Interviewer: The target is the AXH domain of human Ataxin-1: SPAAAPPTLPPYFMKGSIIQLANGELKKVEDLKTEDFIQSAEISNDLKIDSSTVERIEDSHSPGVAVIQFAVGEHRAQVSVEVLVEYPFFVFGQGWSSCCPERTSQLFDLPCSKLSVGDVCISLTLKNLKNG

The starting minibinder is: MRRLVVRRYIVSGDTVRIEFSDVETGEEYSIDLPASPDSYYSVSAAYRDDDDSVVVLGVLVGEDRRGRPLPRLFIVFIRAVARR

Modelled complex:
Amino acid sequence: SPAAAPPTLPPYFMKGSIIQLANGELKKVEDLKTEDFIQSAEISNDLKIDSSTVERIEDSHSPGVAVIQFAVGEHRAQVSVEVLVEYPFFVFGQGWSSCCPERTSQLFDLPCSKLSVGDVCISLTLKNLKNG
Amino acid sequence: MRRLVVRRYIVSGDTVRIEFSDVETGEEYSIDLPASPDSYYSVSAAYRDDDDSVVVLGVLVGEDRRGRPLPRLFIVFIRAVARR
């Protein structure tokens, strides 16, 4: 049982959950907008908001699991992740989105759009790994 | 894409080092992320691509005045350059 854990879904996406932004403001997860995410990253000078474009979405061999390939940032670094289809990403100008929005909505009671190739997701890049 | 598992968290001042091992090979990787004394990273998944980067899906979780979890950062993944 100490084998690698499968991907998980954190409970914090449930409608009504509160996030505290870097300026101390409290907001419900379902009320978050793009500017709130940008503000939340100000918690640290070492974090940078990046635009991560969905390049490809594929079903995994495991049922209910998808593999998503992103192009991250200006240099379009290629990143792949394996996630449960319910996993919510936040798309610029669209809001919460997942591979299976119906299941995401049922699970978290959260309005959710279909994640599609070309969608631009909010992500973070850690820029200053070598400084103290 | 290589799946990583978290082995440990090492808190030092305003940073946390998250140490991972590759599920298949056992190779070890780490990243240093910003932290505060009242917060922690709840990691859902971690991956390494063929470059030196690690991608972490998770939430930075703090506490309210009653000690209950209070998310601080819902950004669904963090990309960081790995060490070793």

All structures and binding effects here are predicted by a model, with none measured in a laboratory.

What happens in the first round, when binder Ile75 goes to Arg?

Designer: It is predicted to be strongly deleterious. Ile75, in the sixth strand, rests against target Leu124. With arginine, the model cannot place the binder reliably, perhaps because a charge is poorly tolerated beside that leucine. The starting design remains the parent sequence.

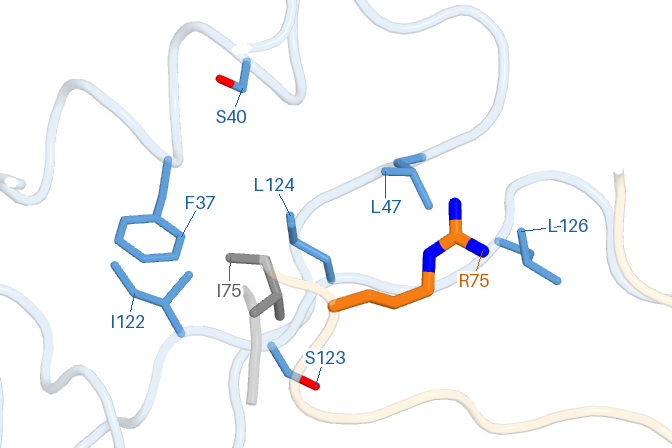
Binder Ile75 to Arg, with the old side chain gray, the new one orange, and target residues including Phe37, Ile122 and Leu124 blue. In every panel, a dashed line is a polar contact in that particular model; only those that persist from model to model count as bonds in the text.

Interviewer: What about binder Asp49 to Asn together with Val81 to Pro?

Designer: Predicted affinity rises, and both substitutions enter the parent sequence. Asp49, in the fourth strand, only grazes the target, whereas Asn49 meets target Val79 and hydrogen-bonds to the Ser80 backbone. In the seventh strand, Pro81 gives up valine's contact with target Leu129. The new bond is a plausible cause, but this round cannot separate the two changes.

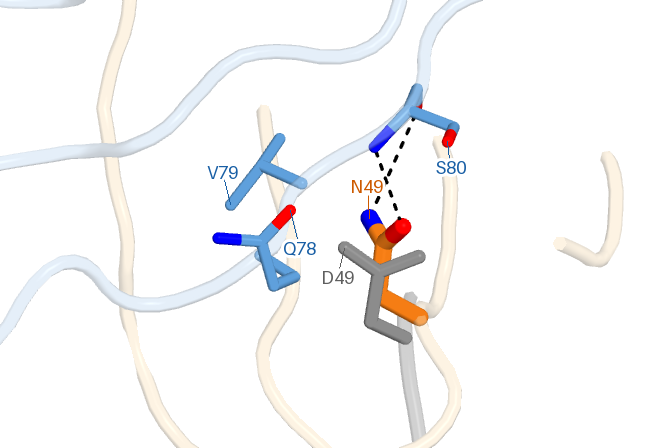
Binder Asp49 to Asn, beside target Gln78, Val79 and Ser80.

Interviewer: How does binder Phe74 to Arg fare?

Designer: It is predicted to impair binding, so Phe74 stays. This sixth-strand ring sits among target Tyr12, Phe13, Ile19, Val29, Phe37 and Trp96. Arginine leaves that hydrophobic pocket and merely brushes target Ser44, Leu47 and Leu124, probably because burying its charge would be costly.

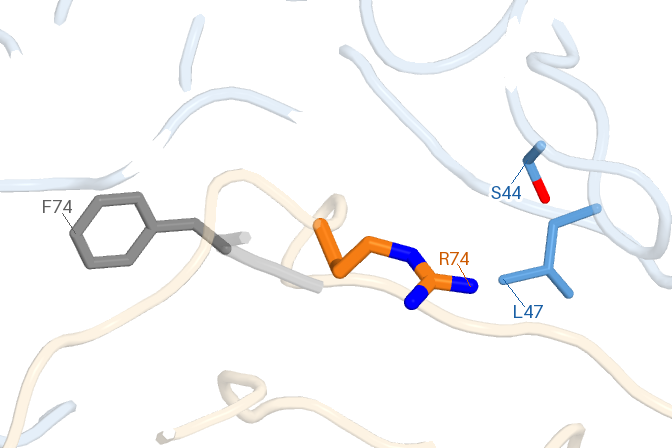
Binder Phe74 to Arg, with the old binder laid onto the new pose, near target Ser44 and Leu47.

Interviewer: And binder Ser44 to Tyr with Ala45 to Arg?

Designer: The predicted effect is positive, and both fourth-strand substitutions are kept. Ser44 touches only target Pro10, while tyrosine spreads across Thr8, Leu9, Pro10 and Tyr87 and hydrogen-bonds to the Leu84 backbone. Ala45 hardly reaches target Pro7, while arginine bonds to the backbone of target Glu82. Either larger side chain could be contributing by spanning a gap.

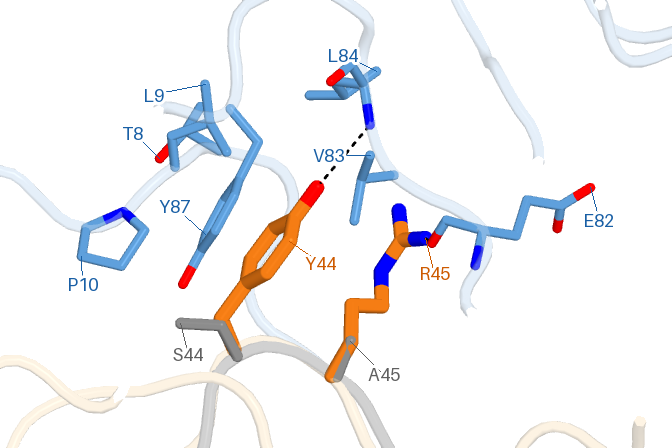
Binder Ser44 to Tyr and Ala45 to Arg, with target Thr8, Leu9, Pro10, Glu82, Leu84 and Tyr87.

Interviewer: What does binder Asn49 to Gln do?

Designer: It is predicted to be beneficial, and Gln49 joins the parent sequence. Both amides touch target Val79 and bond to the Ser80 backbone, so these contacts don't explain the gain. The extra methylene might ease the bond's geometry. Elsewhere, binder Pro81 picks up target Leu126.

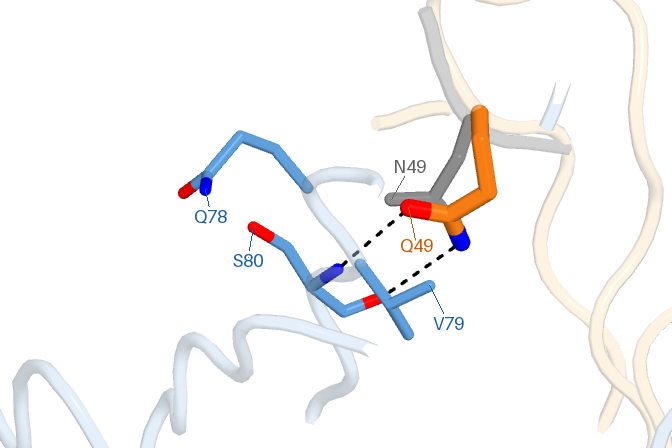
Binder Asn49 to Gln, beside target Gln78, Val79 and Ser80.

Interviewer: What follows from binder Arg45 to Ala?

Designer: The substitution is predicted to be neutral, and Arg45 stays. Alanine loses the bond to the target's Glu82 backbone and makes no lasting contact of its own. That bond therefore seems dispensable, which points to binder Tyr44 as the main source of their joint gain.

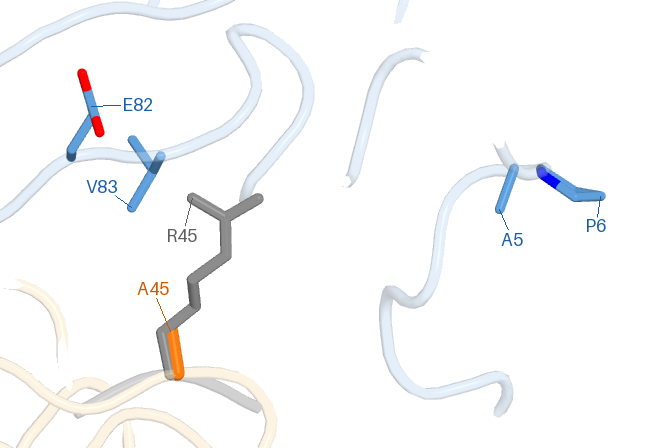
Binder Arg45 to Ala, near target Ala5, Pro6, Glu82 and Val83.

Interviewer: And binder Arg45 to His?

Designer: Predicted affinity is about level, so the parent sequence is unchanged. Histidine trades target Glu82 for contact with Pro7 and Thr8, including a hydrogen bond to the Thr8 backbone. With such different side chains faring alike, this position appears permissive.

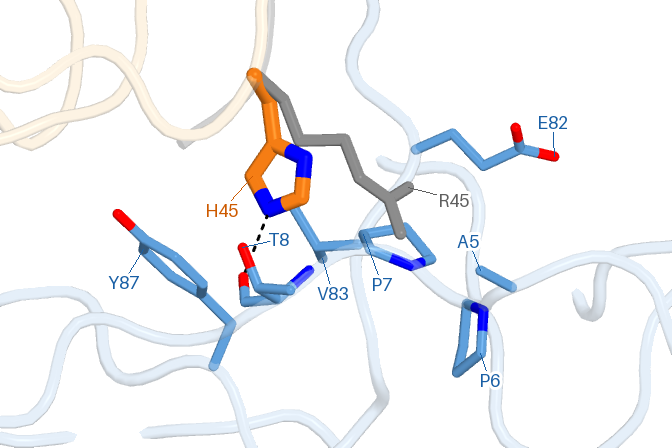
Binder Arg45 to His, near target Pro7, Thr8 and Glu82.

Interviewer: This round pairs binder Gln49 to Asp with Pro81 to Val. What is the result?

Designer: Predicted affinity falls, and neither is kept. Aspartate still touches target Val79 but loses the Ser80 backbone bond, possibly because a carboxylate cannot donate a hydrogen bond as an amide can. Val81 keeps target Leu129, which proline also reaches in this parent sequence, but loses Leu126. Either loss could matter.

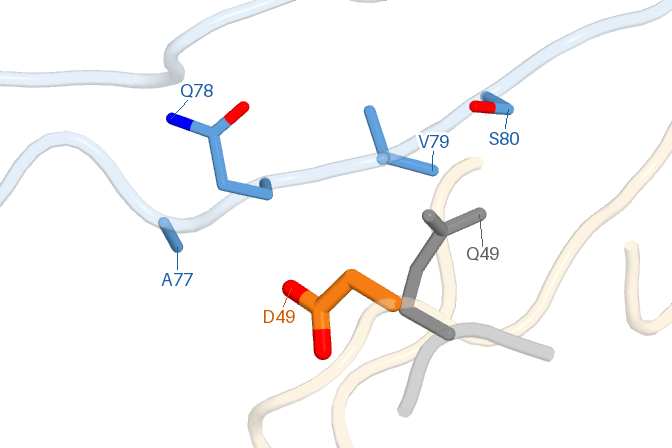
Binder Gln49 to Asp, beside target Ala77, Gln78, Val79 and Ser80.

Interviewer: How about binder Val76 to Asn?

Designer: It is predicted to improve binding and is carried forward. Valine, in the loop between the sixth and seventh strands, leans on target Phe89. Asparagine keeps that contact, adds Phe37, and hydrogen-bonds to the backbones of Phe90 and Ile122. The target's side chains here are hydrophobic, but its backbone offers polar partners that a small amide seems well shaped to satisfy.

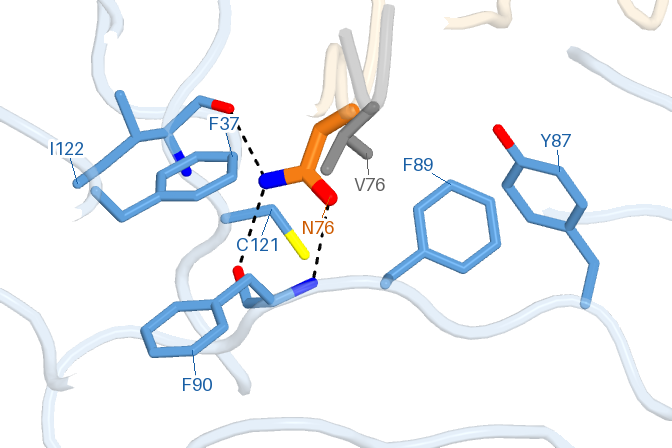
Binder Val76 to Asn, among target Phe37, Phe89, Phe90 and Ile122.

Interviewer: What comes of binder Asp32 to Ile?

Designer: The predicted effect is neutral, and Asp32 remains. Either residue at this third-strand position only skims target Leu126, so the added hydrophobic surface probably has little to cover.

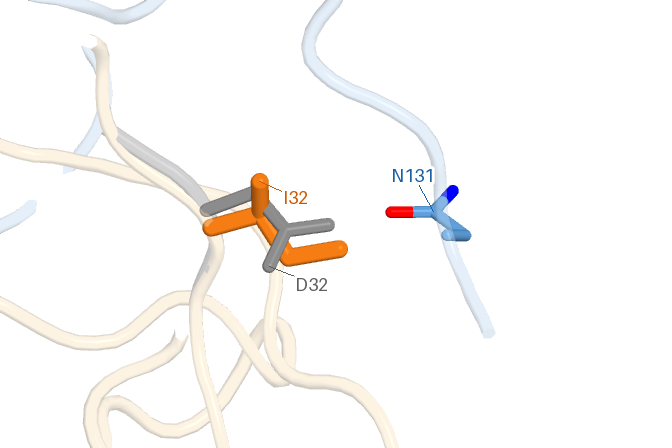
Binder Asp32 to Ile, with target Asn131.

Interviewer: And binder Gln49 to Ile?

Designer: That design is less likely to bind, by the model, so Gln49 stays. Isoleucine preserves the contact with target Val79, but its side chain cannot hydrogen-bond to Ser80. As a lone substitution, it strengthens the inference that this backbone bond matters.

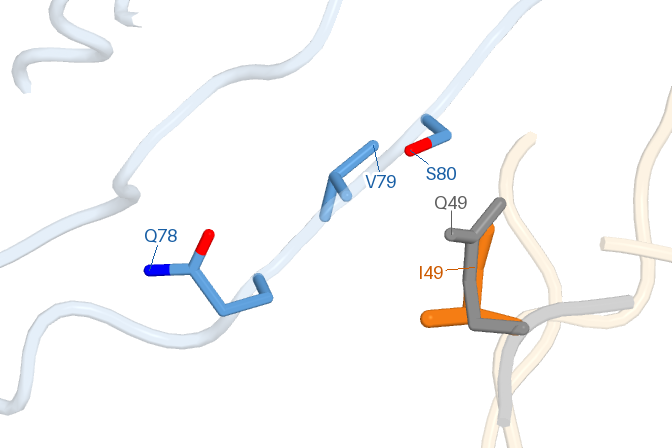
Binder Gln49 to Ile, beside target Gln78, Val79 and Ser80.

Interviewer: What happens with binder Asn76 to Leu?

Designer: The predicted effect is negative, and Asn76 is retained. Leucine is similar in size and lies against target Phe89, Phe90 and Ile122, but it loses Phe37 and the backbone hydrogen bonds. Hydrophobic contact apparently does not make up for them.

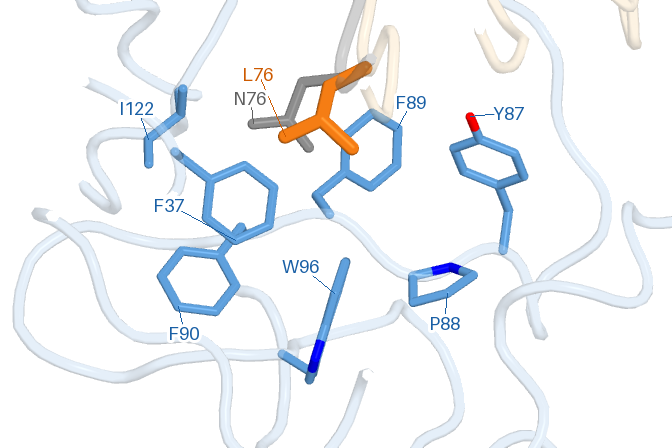
Binder Asn76 to Leu, among target Phe37, Phe89, Phe90 and Ile122.

Interviewer: How does binder Tyr44 to Ser turn out?

Designer: It is predicted to be deleterious, so Tyr44 stays. Tyrosine covers target Thr8, Leu9, Pro10, Val83 and Tyr87 and bonds to the Leu84 backbone, whereas serine scarcely reaches Pro10 and Tyr87. Both carry a hydroxyl, but the ring seems to supply the necessary surface and reach.

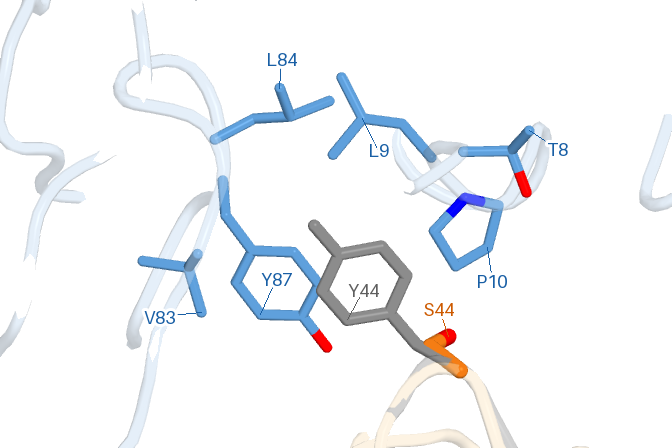
Binder Tyr44 to Ser, with target Thr8, Leu9, Pro10, Val83, Leu84 and Tyr87.

Interviewer: What about binder Asn76 to Trp?

Designer: Predicted affinity falls, and the parent sequence stands. Tryptophan contacts target Phe37, Pro88, Phe89, Phe90 and Trp96 and bonds to the Pro88 backbone, but forfeits the bonds to Phe90 and Ile122. Binder Leu57 also loses target Tyr87 and Phe89, and binder Arg79 loses its backbone pairing with target Leu124, suggesting that the bulk disturbs the surrounding interface.

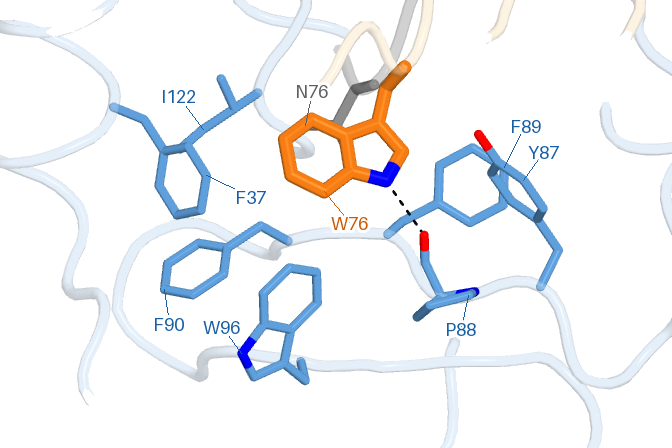
Binder Asn76 to Trp, among target Phe37, Pro88, Phe89, Phe90 and Trp96.

Interviewer: And binder Phe74 to Trp with Asn76 to Asp?

Designer: The pair is predicted to be neutral and is not adopted. Trp74 meets the same pocket residues as phenylalanine. Asp76 loses target Phe37 but keeps the bonds to the Phe90 and Ile122 backbones, adding one from its own backbone to Ile122. Both seem to preserve the essential chemistry, although opposing effects could be cancelling.

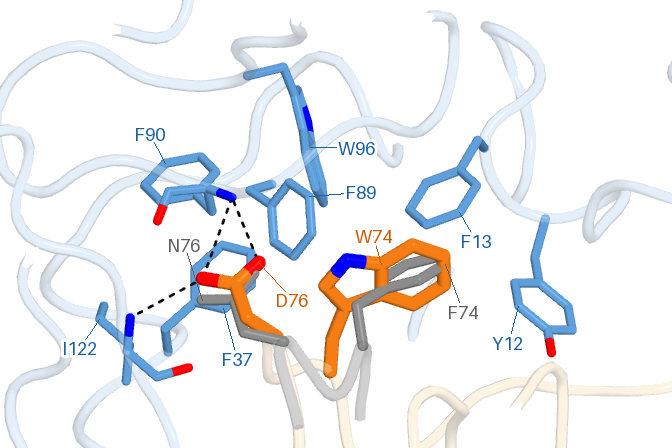
Binder Phe74 to Trp and Asn76 to Asp, among target Tyr12, Phe13, Phe37, Phe90, Trp96 and Ile122.

Interviewer: Which design is best overall?

Designer: The one carrying Ser44 to Tyr, Ala45 to Arg, Asp49 to Gln, Val76 to Asn and Val81 to Pro. By the model, it is far more likely to bind than the starting design, and its interface is confidently predicted.

Its sequence is: MRRLVVRRYIVSGDTVRIEFSDVETGEEYSIDLPASPDSYYSVYRAYRQDDDSVVVLGVLVGEDRRGRPLPRLFINFIRAPARR

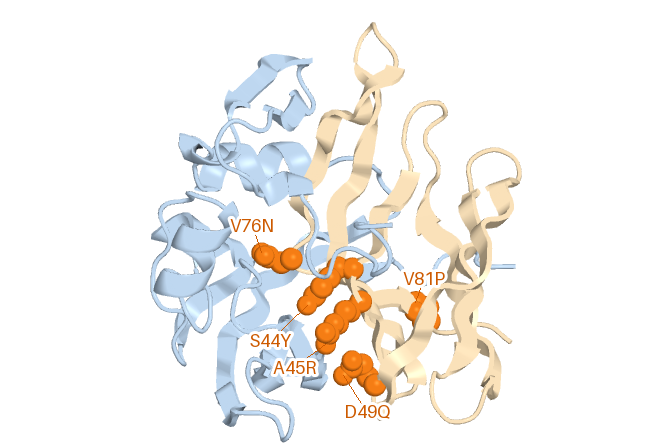
The whole final complex, with the target pale blue, the binder pale orange, and side chains that differ from the start as orange spheres.

Interviewer: What does this target want from a binder?

Designer: The predictions favor aromatic anchors combined with hydrogen bonds to the target's backbone. Binder position 74 suits an aromatic ring, in the pocket around target Phe13, Phe37 and Trp96. Position 44 suits tyrosine, reaching from target Pro10 to Leu84. Position 49 prefers an amide, especially glutamine, for target Ser80, and position 76 a small polar side chain, asparagine or possibly aspartate, for target Phe90 and Ile122. Binder Phe77 and Arg79 also pair with the target's backbone along Leu124 to Leu126, though no round varies them. Binder positions 32 and 45 tolerate the substitutions tried.

The predictions argue against arginine at binder position 74 or 75, serine at 44, isoleucine and probably aspartate at 49, and hydrophobic side chains at 76, however oily its surroundings look.